A binder for this PTS EIIB type-1 domain-containing protein faced a problem of mixed chemistry. The site consisted mainly of β-strands and their loops, with hydrophobic side chains set among charged and polar ones. The helical minibinder had to cover the nonpolar surface without leaving the polar groups cut off from both water and partners.

Target sequence: MASKAEKIVAGLGGIDNIEEIEGCITRLRTEVSDPGLVDEAALKAAGAHGVVKMGTAIQVVIGTDADPIAAEIEDMM

Starting binder sequence: SMRRAIEEFLASFLDFIQLVVREAKSLKTKREVLAETREVIQIEYKFFYDDLVREAGEMTEEVKRNLEGLREGTQNLVNLIDSLIAEVDAQ

Co-folded model of the target and the binder:
């Protein structure tokens, strides 16, 4: 069973699509290579409460586990 | 500290709003992203508020002042977004 972090990575288009990621209180602030690979429905299914896309800057609202999730994703990179 | 965490919360959203204003390539995109950001801010506010109350444990006067600052700061962000959307709609 994929972890929450793994599901979020898939929704962001895979680990190779993630250029930067940072936990910020209740959201993940990300920079992606190809925003066309970002699947908002998959992110919401992974537990995201909201997603905001602005060019390559993607913000994912996941709750107060944002910092540990960002750390898990950083470890995959 | 609670106050520092609140300042960072508000500042990160303000920074993103400024990015949207600077970088959006169309009025339609600007409006859509501002509206989504408005909704996200309100969602994150509720989760963050509840988390701060839980972590504080006791509702001291200092905690109350900090939470009021969060509420007011969040409302200021929402008001800013509403003003920006009104500007977009007037164009």
């Amino acid at each position: 069973m994929a972890s929450k972090a793994e599901k979020i990575v898939a929704g962001l288009g895979g680990i190779d699509n993630i250029e930067e990621i940072e936990g910020c209180i209740t959201r993940l602030r990300t920079e992606v290579s190809d925003p066309g690979l970002v699947d908002e429905a998959a992110l919401k299914a992974a537990g995201a409460h909201g997603v905001v896309k602005m060019g390559t800057a993607i913000q994912v609202v996941i709750g107060t586990d944002a910092d540990p999730i960002a750390a898990e994703i950083e470890d995959m990179m | 500290s609670m106050r520092r965490a609140i300042e960072e919360f508000l500042a990160s959203f303000l920074d993103f709003i400024q990015l949207v204003v600077r970088e959006a390539k169309s009025l339609k995109t600007k409006r859509e992203v501002l509206a989504e950001t408005r909704e996200v801010i309100q969602i994150e506010y509720k989760f963050f508020y509840d988390d701060l109350v839980r972590e504080a444990g006791e509702m001291t006067e200092e905690v109350k002042r900090n939470l009021e600052g969060l509420r007011e700061g969040t409302q200021n962000l929402v008001n800013l977004i509403d003003s920006l959307i009104a500007e977009v709609d007037a164009q």

All structures and changes in binding described here were predicted by a computational model, and none was observed experimentally. Each variant was made from and compared with the current lead, meaning the best design up to that point. Initially this was the starting binder, which could not be placed on the target with confidence.

The first variant carried Ser12Trp in binder helix 1, and predicted binding was reduced. Neither the serine nor the tryptophan version had a reliable position on the target, so contacts could not explain the difference.

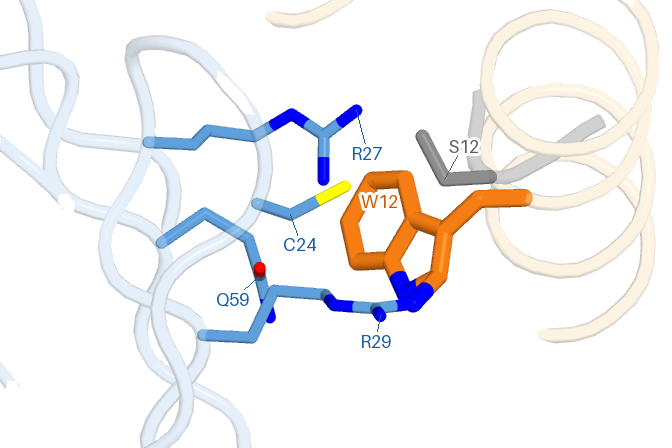
Ser12Trp is shown with the old side chain in gray, the new one in orange, and target Cys24, Arg27, Arg29 and Gln59 in blue. Only one of the repeated predictions is pictured each time, with dashes for its possible hydrogen bonds; some don't hold up in repeat predictions, and the text doesn't count them.

Phe13Trp, at the neighbouring position, greatly improved predicted binding. The binder now adopted a well-defined placement, with its Trp13 lying against target Arg27, Val52 and Gln59. An indole is broader than a phenyl ring and carries a polar NH, which probably suited a patch combining hydrophobic, charged and amide side chains. This variant became the current lead.

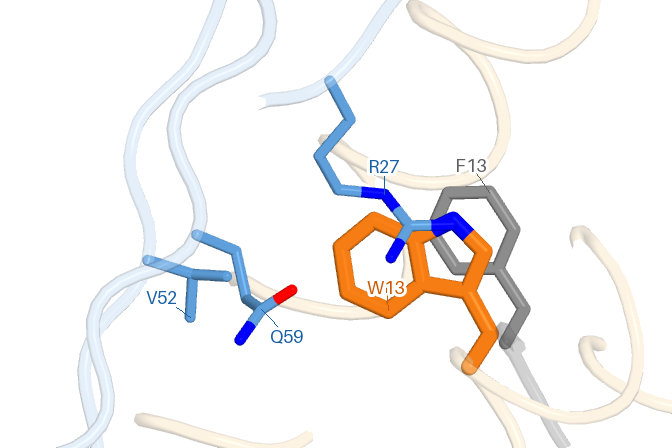
Phe13Trp is shown with target Arg27, Val52 and Gln59.

With Thr29Glu in helix 2, predicted binding was improved. The threonine had made no consistent contact, whereas the glutamate grazed target Met54, and binder Glu23 also settled against that methionine. The gain may have come from a better fit of this whole region around Met54, since no salt bridge appeared. The substitution joined Trp13 in the current lead.

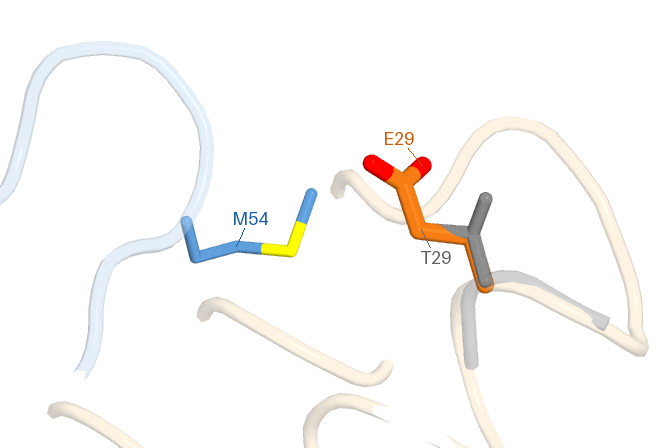
Thr29Glu is shown with target Met54.

Thr37Met, further along helix 2, sharply reduced predicted binding. Methionine made fuller contact with target Val52 than threonine had, but helix 1 lost ground: binder Ser12, Trp13 and Phe16 parted from target Arg29, Gln59 and Lys53, respectively. The longer side chain may have acted as a wedge, gaining local contact at the other helix's expense.

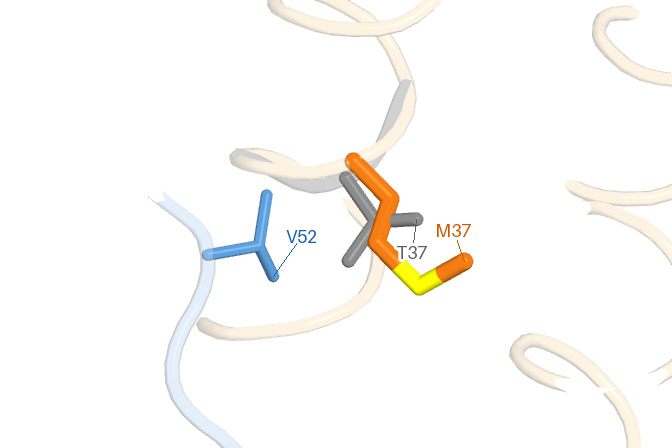
Thr37Met is shown with target Val52.

The next variant combined Val33Met and Ile43Val, and predicted binding was reduced. Binder Val33 had rested against target Met54, while its replacement only brushed Val52, Lys53 and Met54. Binder Ala24 also lost its contact with Met54. At binder position 43, valine still reached target His49. Looser packing around Met54 was a plausible cause, though the two substitutions were not separated.

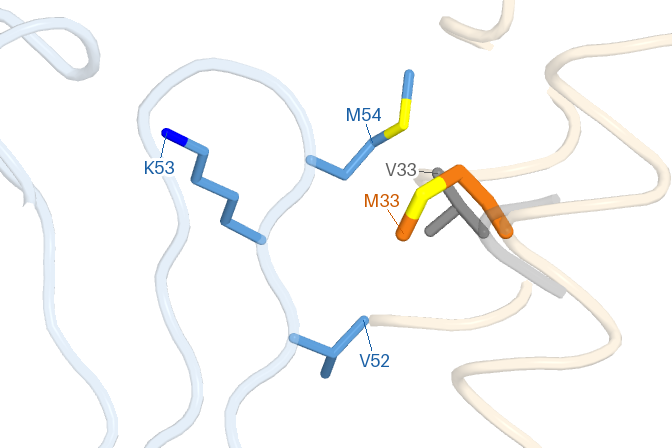
Val33Met is shown with target Val52, Lys53 and Met54.

Leu19Ala together with Asp51Asn left predicted binding essentially unchanged. Alanine retained only a trace of the leucine's contact with target Met54. Asparagine kept the aspartate's contact with target Thr64 and added Ile25, while binder Val40 reached target Val61. The losses and gains may have cancelled, or each may have mattered little. Neither substitution was kept.

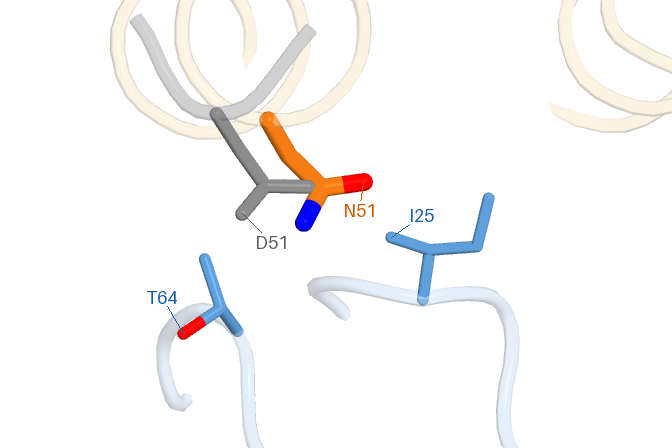
Asp51Asn is shown with target Ile25 and Thr64.

Glu36Lys reversed a charge on helix 2, with no appreciable change in predicted binding. The glutamate had sat near the like charge of target Glu40. Lysine formed a salt bridge with that residue but came close to target Lys44, and both versions lay against target Val52. The new repulsion probably offset the benefit, and the current lead retained Glu36.

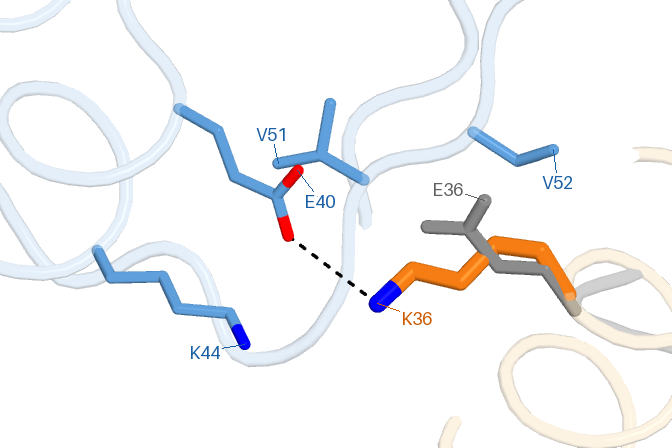
Glu36Lys is shown with target Glu40, Lys44, Val51 and Val52.

When Ser12Asp was paired with Phe47Gln, predicted binding was greatly reduced. Aspartate gave up the serine's hydrogen bond to target Arg27, gaining a salt bridge with target Arg29 and contact with Cys24. Glutamine stayed against target His49 and hydrogen-bonded to it, but binder Ile43 lost hold of that histidine. Polar groups pay a price for shedding water, which the new bonds may not have repaid. The loss could not be assigned to either substitution alone.

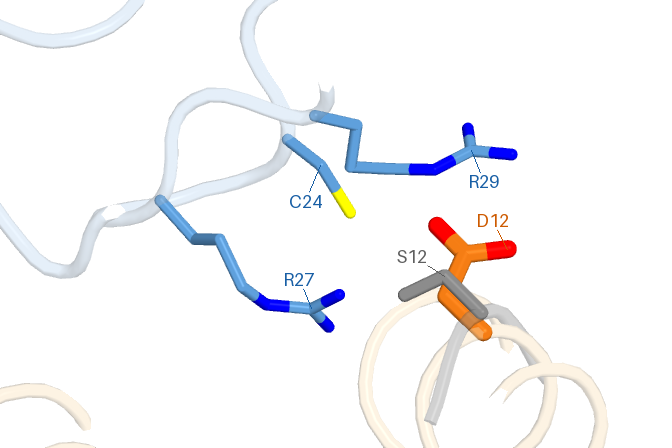
Ser12Asp is shown with target Cys24, Arg27 and Arg29.

Phe16Ile with Val33Glu produced a large reduction in predicted binding. The phenylalanine had spanned target Val52, Lys53, Met54, Ala57 and Gln59, whereas isoleucine reached only Gln59. Binder Glu33 still met target Met54, but binder Glu23 and Ala24 no longer did. Removing a broad ring from the strands and placing a charge against methionine could both have contributed.

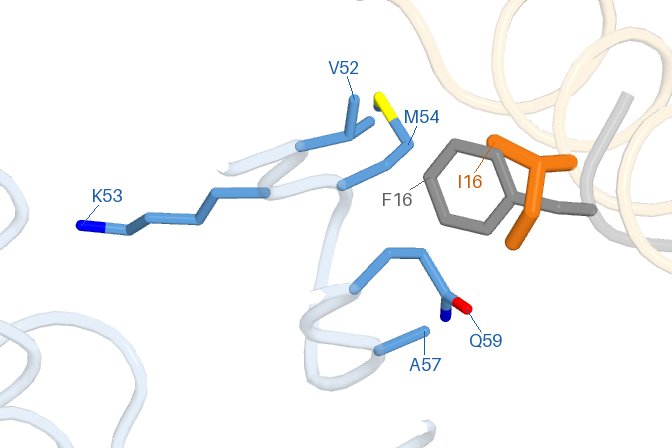
Phe16Ile is shown with target Val52, Lys53, Met54, Ala57 and Gln59.

For the variant carrying Glu29Arg and Phe47Val, predicted binding was reduced. The new arginine found no stable partner, losing the glutamate's light touch on target Met54. Valine lay against target Thr26 instead of His49, where the phenylalanine had rested. This pair alone could not show which change mattered more.

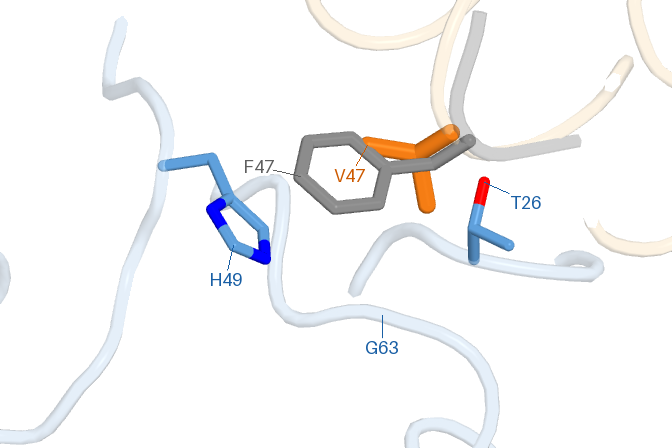
Phe47Val, made alongside Glu29Arg, is shown with target Thr26, His49 and Gly63.

Glu8Lys in helix 1 left predicted binding about the same. Where the glutamate had only skimmed target Cys24, lysine lay against it, formed a salt bridge with target Glu22 and hydrogen-bonded to the backbone of Gly23. Meanwhile, binder Glu23 lost contact with target Met54. That loss, or competition from water for the new polar bonds, may have limited the benefit. The current lead stayed as it was.

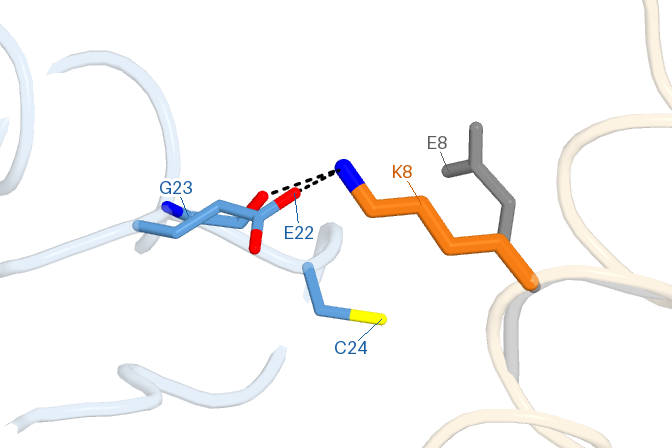
Glu8Lys is shown with target Glu22, Gly23 and Cys24.

Glu29Leu and Glu44Lys together strongly reduced predicted binding, and the variant could no longer be positioned reliably. In the current lead, binder Glu44 had hydrogen-bonded to target Thr26 and the backbone of Arg27, formed a salt bridge with Arg27 and contacted Val61. Lysine would be expected to disrupt this network and repel the arginine. That was the likelier explanation, although a cost from binder Leu29 could not be excluded.

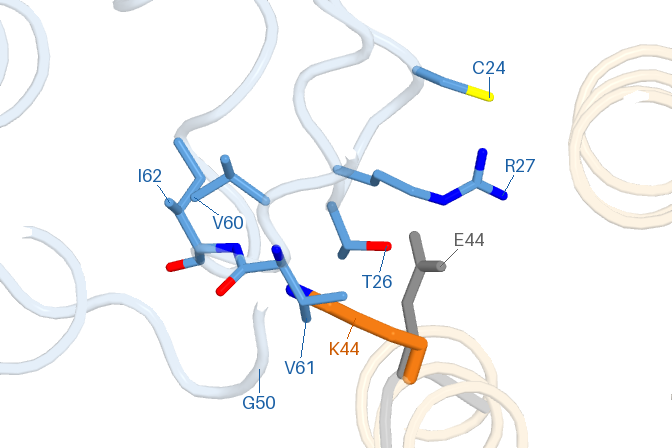
Glu44Lys is shown laid onto the current lead's pose, with target residues including Thr26, Arg27 and Val61.

With Trp13Asp and Glu36Val, predicted binding was also greatly reduced. Aspartate formed a salt bridge with target Arg27 but lost the indole's packing across Arg27, Val52 and Gln59. Valine removed the like charge near target Glu40, yet only grazed Val51 and Val52. Elsewhere, binder Phe9 and Val40 gained contacts while Ser12, Phe16 and Glu44 lost some. A charge pair seemed a poor replacement for the aromatic surface, though the valine's share was unknown.

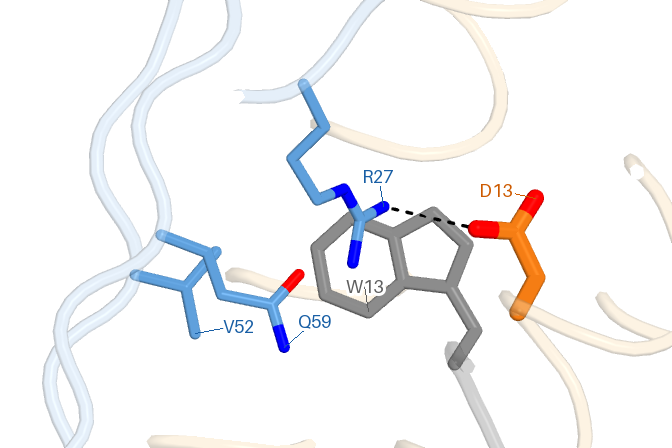
Trp13Asp is shown with target Arg27, Val52 and Gln59.

Combining Glu36Asp with Ile43Met reduced predicted binding. The shorter acid scarcely reached target Val52, while methionine kept the contact with target His49 and extended to Val61. Binder Val40 came away from target Gly50, and binder Glu44 lost its packing against target Arg27 and its hydrogen bond to that residue's backbone. Either substitution might have shifted the seating of helix 2.

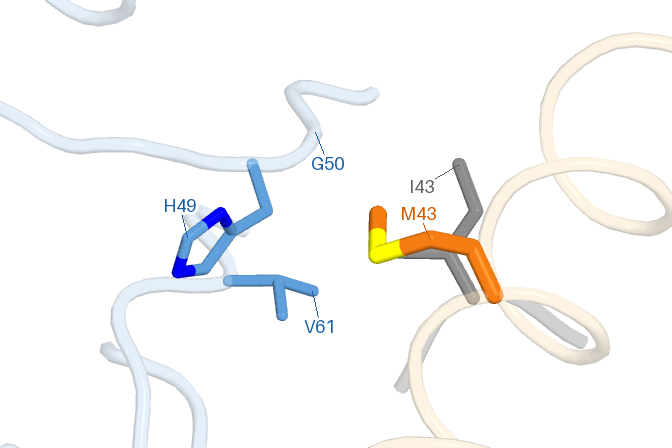
Ile43Met is shown with target His49, Gly50 and Val61.

Phe47Val on its own left predicted binding effectively unchanged and was not kept. This time valine preserved contact with target His49 and also reached Thr26, so an aromatic ring appeared dispensable here. The earlier loss with Glu29Arg therefore probably came from the arginine or from the combination.

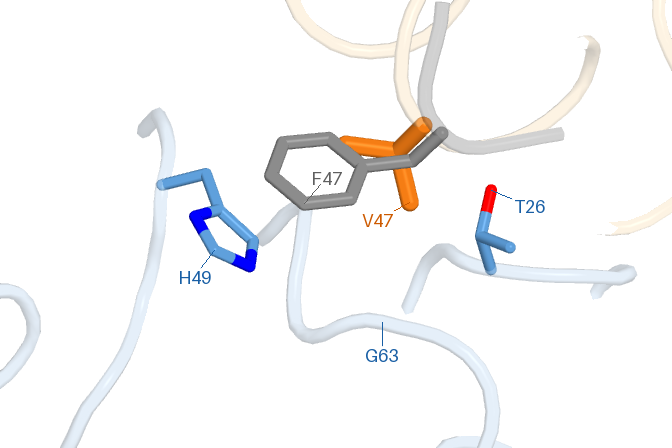
Phe47Val is shown with target Thr26, His49 and Gly63.

Glu8Lys paired with Glu44Asp improved predicted binding. Lysine again engaged target Glu22, Gly23 and Cys24. Aspartate kept the hydrogen bond to target Thr26, the salt bridge with Arg27 and the contact with Val61, but gave up the bond to the Arg27 backbone. Binder Ser12 gained a backbone hydrogen bond with Arg27, and binder Asp51 left target Thr64. Because Glu8Lys alone had been neutral, the shorter acid probably made the difference, perhaps by letting both helices fit better around Arg27. Whether it needed Lys8 was untested, and both were kept.

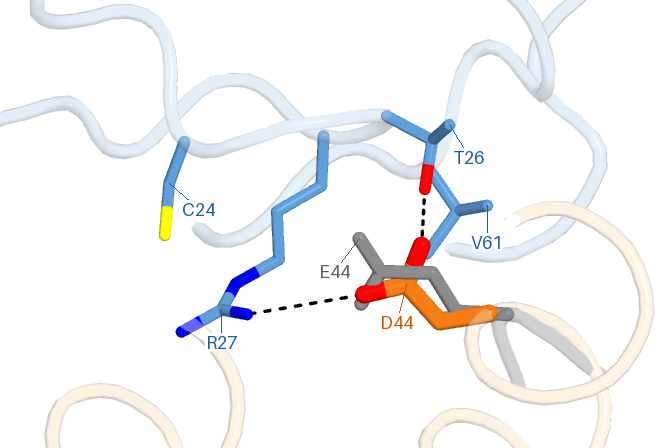
Glu44Asp is shown with target Cys24, Thr26, Arg27 and Val61.

That variant was the best design overall. It carried Glu8Lys, Phe13Trp, Thr29Glu and Glu44Asp, had a confidently modelled interface, and showed greatly improved predicted binding over the start.

Final binder sequence: SMRRAIEKFLASWLDFIQLVVREAKSLKEKREVLAETREVIQIDYKFFYDDLVREAGEMTEEVKRNLEGLREGTQNLVNLIDSLIAEVDAQ

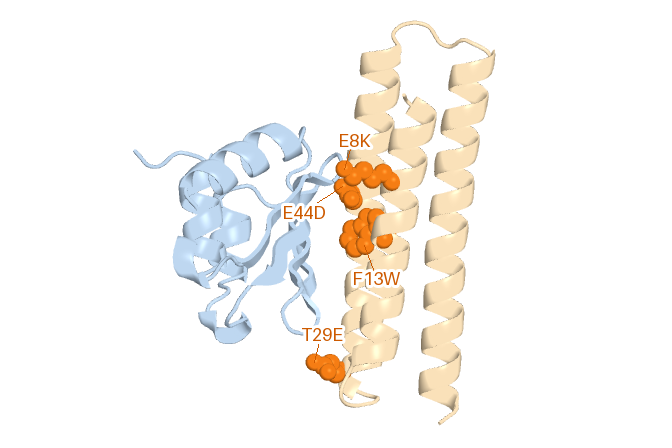
The final complex is shown with the target in pale blue, the binder in pale orange, and the side chains that differ from the start as orange spheres.

The predictions favored broad aromatic side chains on binder helix 1: tryptophan at position 13 over target Arg27, Val52 and Gln59, and phenylalanine at 16 over Val52, Lys53, Met54 and Gln59. They also favored an acid at binder position 44 facing target Thr26 and Arg27, best as aspartate accompanied by binder Lys8. Serine at binder position 12 supplied further hydrogen bonding to Arg27. Target Met54 was surrounded by binder Leu19, Val20, Glu23, Ala24, Glu29 and Val33, with glutamate the preferred residue at 29. Binder Val40, Ile43, Phe47 and Phe48 completed the hydrophobic face, and position 47 tolerated valine. Single substitutions directly supported Trp13 and Glu29, whereas the preferences at 16, 33, 43 and 44 rested on paired changes.

The predictions disfavored added bulk at binder positions 12 and 37, as well as variants that removed the rings at 13 or 16 or put a positive charge at 44. A new salt bridge was not enough on its own to improve predicted binding. The favored binder kept aromatic cover over the target's strands, close packing around its Met54 and an acidic partner for its Arg27.